Editing a nanobody against a DUF2845 domain protein

The target is a DUF2845 domain-containing protein from Gammaproteobacteria: MRYTLALPLLLVAGPLPAQTLETPGYRIEIIEQCEEGTVGCDNVLYRGTSKKSGNTLELKGRQLMRLCADGVTPCQALGYEFNNGDTRYVVGEDGHLSVTRGERTLVDQQGEWR

The starting nanobody, numbered sequentially along its chain: QVQLQESGGGLVQAGGSLRLSCAASGRNSSLRAMGWFRQAPGKEREFVTAIIDVLGVANYADSVKGRFTISRDNAKNTAYLQMNSLKPEDTAVYYCAGEDYSSTSVYAEYDYWGQGTQVTVSS

Backbone model:
Amino acid sequence: MRYTLALPLLLVAGPLPAQTLETPGYRIEIIEQCEEGTVGCDNVLYRGTSKKSGNTLELKGRQLMRLCADGVTPCQALGYEFNNGDTRYVVGEDGHLSVTRGERTLVDQQGEWR
Amino acid sequence: QVQLQESGGGLVQAGGSLRLSCAASGRNSSLRAMGWFRQAPGKEREFVTAIIDVLGVANYADSVKGRFTISRDNAKNTAYLQMNSLKPEDTAVYYCAGEDYSSTSVYAEYDYWGQGTQVTVSS
Repeated sequence: MRYTLALPLLLVAGPLPAQTLETPGYRIEIIEQCEEGTVGCDNVLYRGTSKKSGNTLELKGRQLMRLCADGVTPCQALGYEFNNGDTRYVVGEDGHLSVTRGERTLVDQQGEWR
Repeated sequence: QVQLQESGGGLVQAGGSLRLSCAASGRNSSLRAMGWFRQAPGKEREFVTAIIDVLGVANYADSVKGRFTISRDNAKNTAYLQMNSLKPEDTAVYYCAGEDYSSTSVYAEYDYWGQGTQVTVSS
């Protein structure tokens, strides 16, 4: 986002930018905790709130990257991945939320970024 | 702790097809990614293809795009490499590789390797 609210000269490092994804069942905030311009951030915070129960969950994770043709180097952002034990949370760049445990799909919802 | 076993290699004429399999076994044999590398005599091992279990995103080396297809059967912990339109330059030992479930790097890390299977393409 190019526009920052016109803050006084006393501006210090403010909170890191958050992206919010709204799905039918969840409100999700994604906060990249890496320097701007980093290719492939491995320090991403997930904050999810269930709209049904009001329960919240915080997880640490990383950007999910398409690899370059060398099969090693990150090349293109695809979304975000977070693990909670054996449960995997994936938030796609297209706003899709997928939560799986092993072969079981627990959540499969399309959302909209705000 | 994870063991990878390749199968399906062999001799095939140019233009032919082969399908390689890689079965993962052992404790916690779920892998974040599975892929294939190959090594021809006198050359360095090179990346062929890999698939990440999340989103099912496949990546291919330029030399195999359009001819090779990777797939994965999560129930069997097995990756497959369908190789079509084979060329003599595809002759190599093909190695299955896997990234540990617990990897946190945005760079792919191939923690586990199979022993390799020979693919020979005759002209």

All structures and changes in binding here are computed, and none has been confirmed by measurement.

What does Y107F do to the binder's CDR3, where the tyrosine rests against target V72, T73 and P74? The modelled interface improves, and this variant becomes the parent sequence. Phenylalanine keeps the same neighbours, suggesting that this largely nonpolar loop has little use for the hydroxyl.

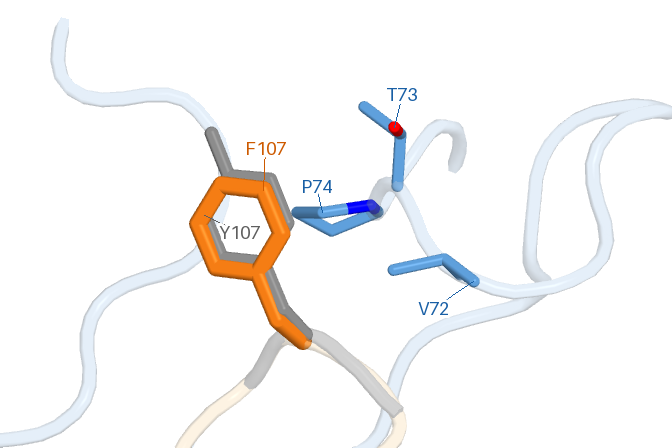
Y107F beside target V72, T73 and P74, with the old side chain gray, the new one orange and the target blue. Each close-up shows one of several predicted models, with close polar atoms joined by dashes; the text follows the consensus of the predictions, so the two can differ.

What about L55F/V106D, when L55 in CDR2 meets target L64, L78 and V90, and V106 in CDR3 meets target G40, D42, M65 and P74? The predicted effect is strongly negative, with no reliable bound structure. Aspartate might repel target D42, but the two edits cannot be separated here.

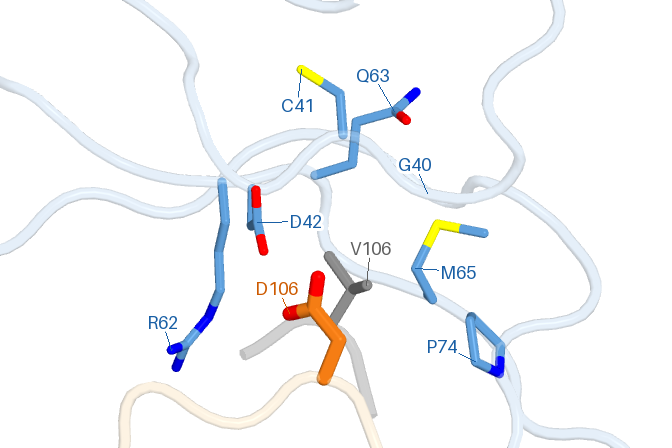
V106D overlaid on the parent's pose, near target G40, D42, M65 and P74.

How does L55F fare alone against target L64, L78 and V90? It is predicted to weaken binding greatly, leaving the pose uncertain, so the previous result need not involve the aspartate. The ring may be hard to accommodate with the rest of CDR2 as it stands.

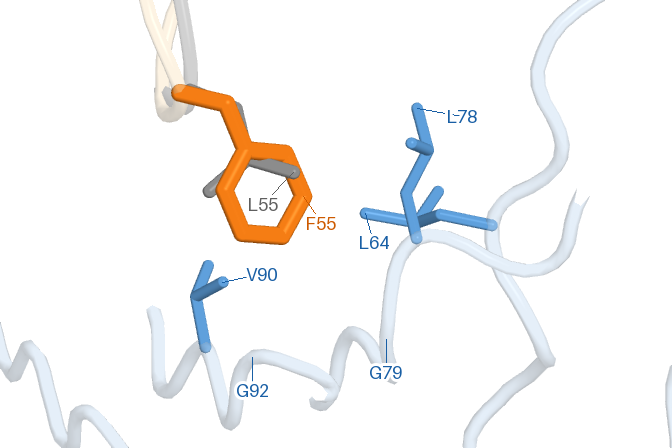
L55F among target L64, L78, V90 and G92.

What follows from V54I/S103I, given that V54 in CDR2 touches target R88 and V90, while S103 in CDR3 has a backbone hydrogen bond with target R62? The modelled interface deteriorates badly and no convincing pose emerges. Either isoleucine could crowd its site.

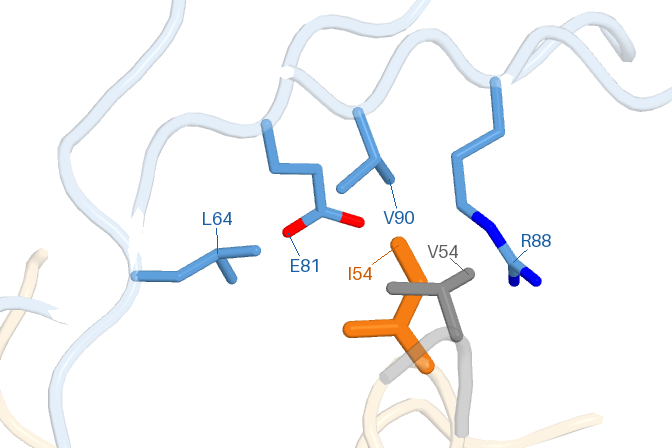
V54I near target L64, R88 and V90.

What happens when V57A trims the CDR2 valine lying against target L78? It scores far below the parent sequence, without a dependable pose. Alanine probably falls short of the leucine, giving up a hydrophobic contact.

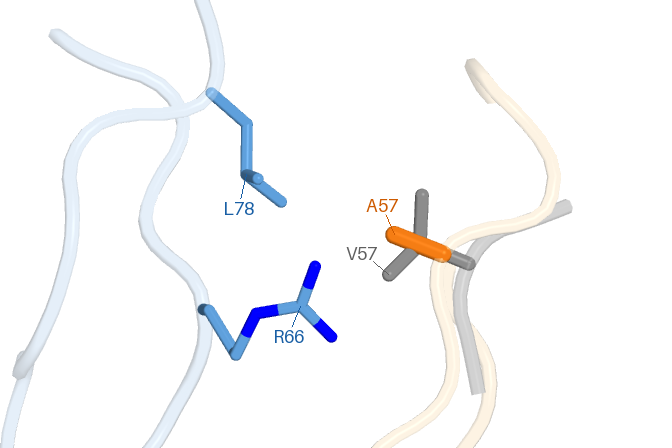
V57A beside target R66 and L78.

How about Y101K/S103T, changing the CDR3 tyrosine on target R88 and the serine bonded to target R62? The pair is expected to reduce affinity sharply, and the binder's placement is unclear. A lysine beside an arginine invites repulsion, though the threonine may also contribute.

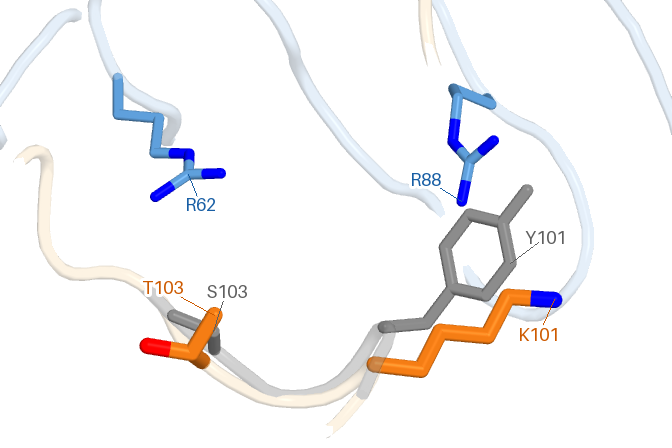
Y101K/S103T with target R62 and R88.

Where does V54S/L55E/S103R lead, replacing two nonpolar residues around target V90 along with the serine at target R62? The predicted effect is heavily negative, with no trustworthy complex. Burying glutamate among leucines and bringing arginine toward arginine are both plausible costs.

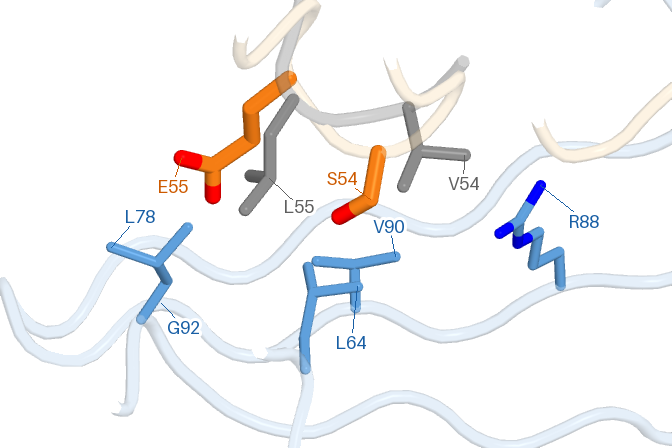
V54S/L55E overlaid on the parent's pose, near target L64, L78, R88 and V90.

What of V54Y/T104V/Y110V? V54 touches target R88 and V90, while in CDR3, T104 has a backbone hydrogen bond with target R62 and Y110 bonds to the backbone of target G71. The modelled interface deteriorates severely, and no pose is well supported. Valine cannot supply a tyrosine's side-chain hydrogen bond, but that is only one possible cause.

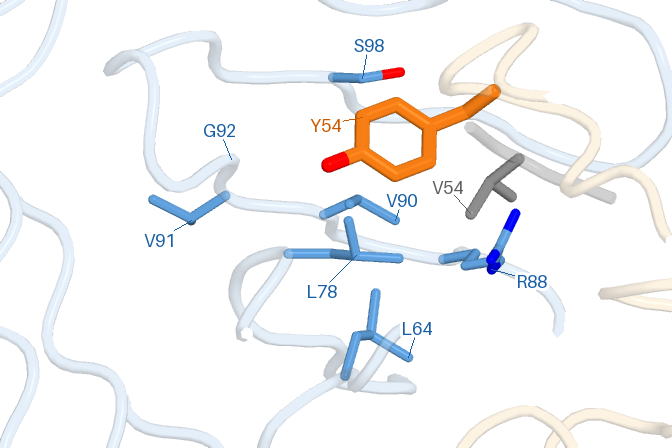
V54Y near target L64, L78, R88 and V90.

How does V57L, a larger side chain against target L78, compare? It is predicted to weaken binding drastically, again without a secure pose. Since both alanine and leucine fare poorly, the site seems to suit valine's particular size and branching.

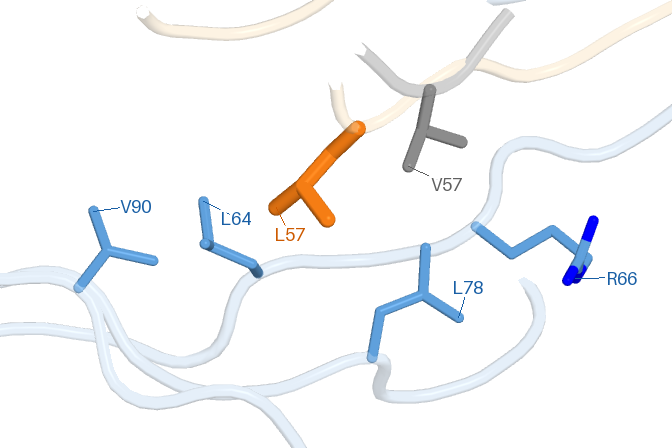
V57L among target L64, R66, L78 and V90.

What comes of R32F/A58S/F107W? R32 in CDR1 lies against target R62 and forms a salt bridge with target E81, A58 in CDR2 grazes target R66, and F107 covers target V72, T73 and P74. The variant scores far below the parent sequence and cannot be placed with confidence. Removing the salt bridge is one suspect, and tryptophan's bulk is another.

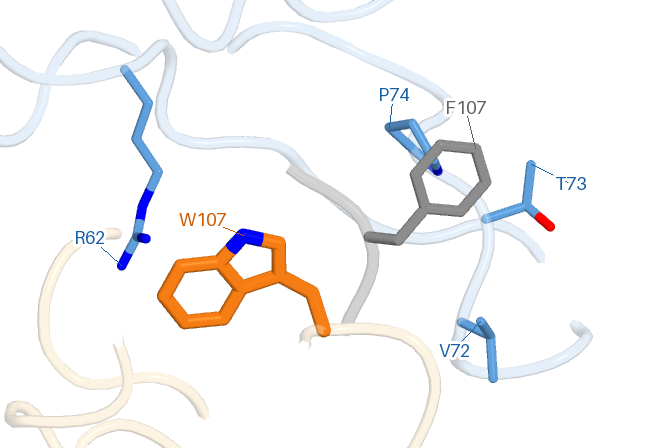
F107W overlaid on the parent's pose, beside target V72, T73 and P74.

What does I52L/L55F do in CDR2, where I52 touches target L64, and L55 touches target L64, L78 and V90? It is expected to enhance affinity substantially and becomes the parent sequence. F55 keeps the leucine's partners and adds target G92, while L52 only brushes target M65 and L78. Binder V106 gains target C41, V54 loses its contacts, and S103 loses its hydrogen bond.

L55F alone fared badly on the same background, so I52L makes the difference, perhaps by shifting a branch of the side chain to leave room for the ring. I52L has not been tried by itself.

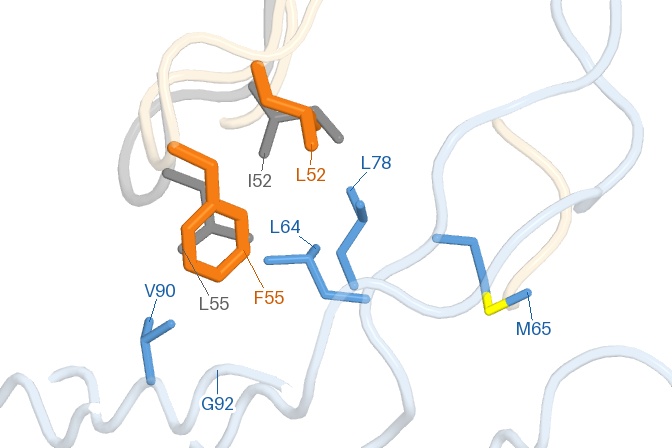
I52L/L55F among target L64, M65, L78, V90 and G92.

What about N28T/F107R, pairing a CDR1 position that has no steady target contact with the ring on target V72, T73 and P74? The predicted effect is positive, and both edits join the parent sequence. T28 stays clear of the target, and R107 retains only target V72. Binder S29 now reaches target G102, R32 reaches target L64, and Y101 makes a backbone hydrogen bond with target N83, while V106 loses target C41 and M65. A small shift in the pose may be responsible, but neither edit can take the credit alone.

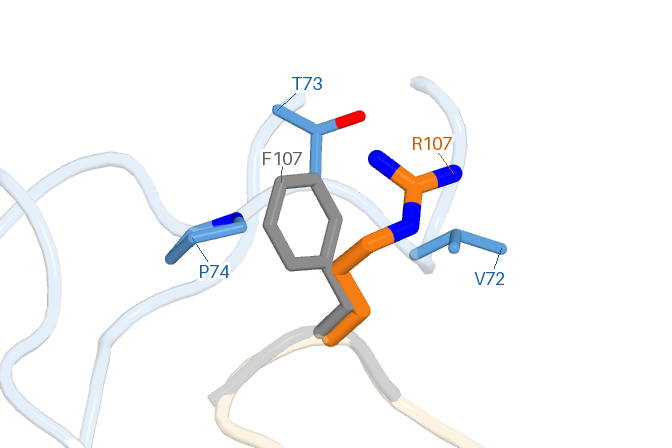
F107R beside target V72, T73 and P74.

How does G56N/Y101I/E109T fare? Y101 lies against target N83 and R88 and has that backbone bond to N83, while G56 in CDR2 and E109 in CDR3 have no lasting contacts. The modelled interface improves, and the parent sequence takes all three. I101 touches both target residues without the hydrogen bond, binder Y110 settles against target G71, and N56 and T109 make no steady contact. These contacts do not clearly explain the gain.

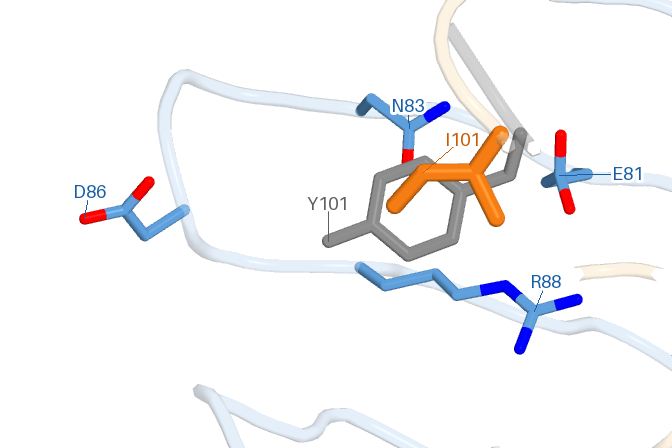
Y101I near target E81, N83, D86 and R88.

What happens with I101K/V106Y/R107L, when I101 meets target N83 and R88, V106 meets target G40, D42, M65 and P74, and R107 meets target V72? The trio is expected to reduce affinity greatly and yields no credible pose. Lysine again faces target R88, and tyrosine may overfill the valine's space.

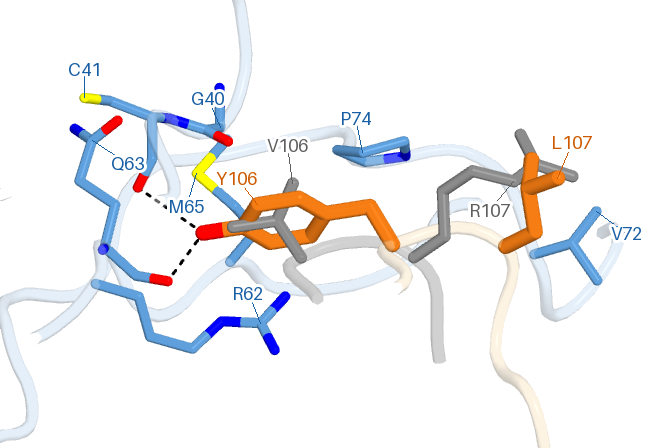
V106Y/R107L near target G40, R62, M65, V72 and P74.

What is the effect of V57D/R107T/Y110T, whose original residues touch target R66 and L78, target V72, and target G71, respectively? The design scores far below the parent sequence, and its pose is unresolved. Aspartate could in principle pair with target R66, but it would put charge against target L78, and threonine is probably too short to replace the hydrogen bond from Y110.

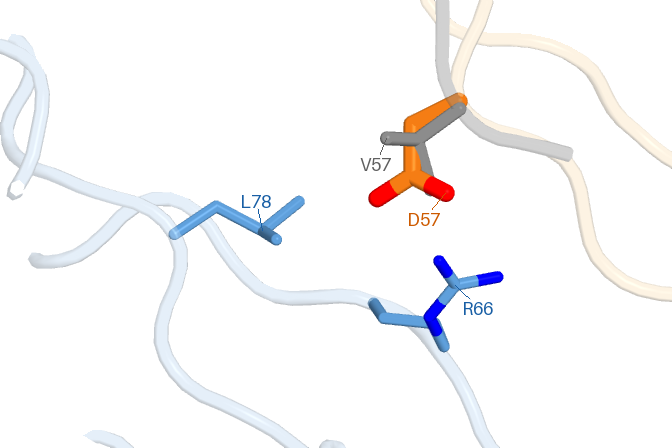
V57D overlaid on the parent's pose, beside target R66 and L78.

And V57D/V106K, charging the valine on target R66 and L78 and the valine on target G40, D42, M65 and P74? This is predicted to weaken binding markedly, with no reliable arrangement of the chains. Each new charge has an opposite one nearby, yet any attraction apparently fails to repay the lost nonpolar packing.

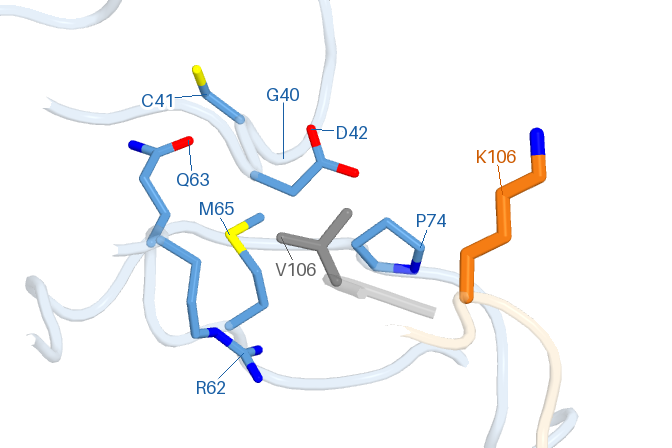
V106K overlaid on the parent's pose, near target G40, D42, M65 and P74.

What does S29L/V106W do, enlarging the CDR1 serine on target G102 and that same CDR3 valine? The modelled interface deteriorates steeply. L29 has no steady contact, W106 keeps only target D42 and P74, and binder R107 and Y110 lose their packing on target V72 and G71. Tryptophan may push CDR3 away from the surface, although S29L could share the blame.

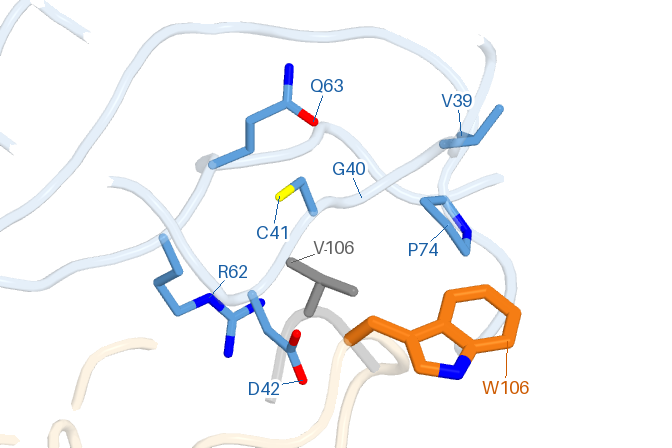
V106W near target G40, D42, R62 and P74.

How about S29Y/I101T, changing the serine on target G102 and the isoleucine on target N83 and R88? Predicted binding is about the same, so the parent sequence stays. Y29 adds target E103, T101 keeps target R88 and trades packing on target N83 for a backbone hydrogen bond, and binder R32 loses its packing on target R62. The gains and losses may simply cancel.

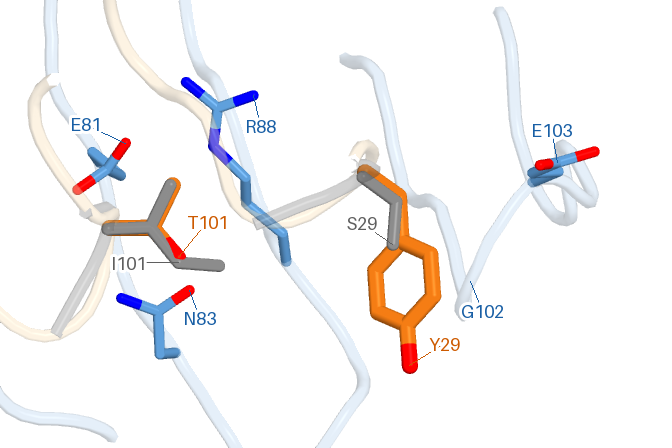
S29Y/I101T with target N83, R88, G102 and E103.

The best design carries N28T/I52L/L55F/G56N/Y101I/Y107R/E109T relative to the start. It has a confidently modelled interface and is predicted to bind far better: QVQLQESGGGLVQAGGSLRLSCAASGRTSSLRAMGWFRQAPGKEREFVTAILDVFNVANYADSVKGRFTISRDNAKNTAYLQMNSLKPEDTAVYYCAGEDISSTSVRATYDYWGQGTQVTVSS

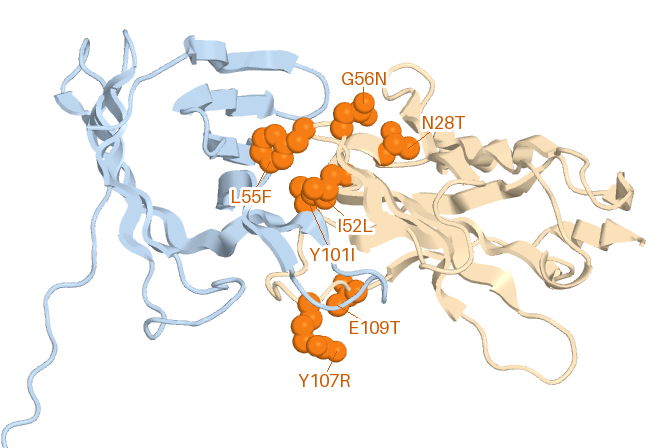
The final complex, with the target pale blue, the binder pale orange and the changed side chains as orange spheres.

The predictions favor a well-fitted hydrophobic CDR2 against the target's L64, L78 and V90. That means phenylalanine at binder position 55, provided leucine accompanies it at 52, and valine at 57, where both a smaller and a larger side chain fare badly.

Around this patch, the favored design keeps salt bridges from binder R32 to target E81 and from binder D53 to target R88, with binder F47 against target A69 to G71. Its CDR3 holds on through backbone hydrogen bonds from S105 to target R62 and A108 to target V72, a compact V106, and the bond from Y110 to target G71. These are supported by the modelled contacts or by combined edits, never by a single substitution.

Binder position 107 is more flexible, accommodating phenylalanine or arginine, and 101 accepts uncharged tyrosine, isoleucine or threonine. The predictions argue against lysine at 101, charge at 55 or 57, and charge or bulk at 106, with the caution that each of these was tried only alongside other edits.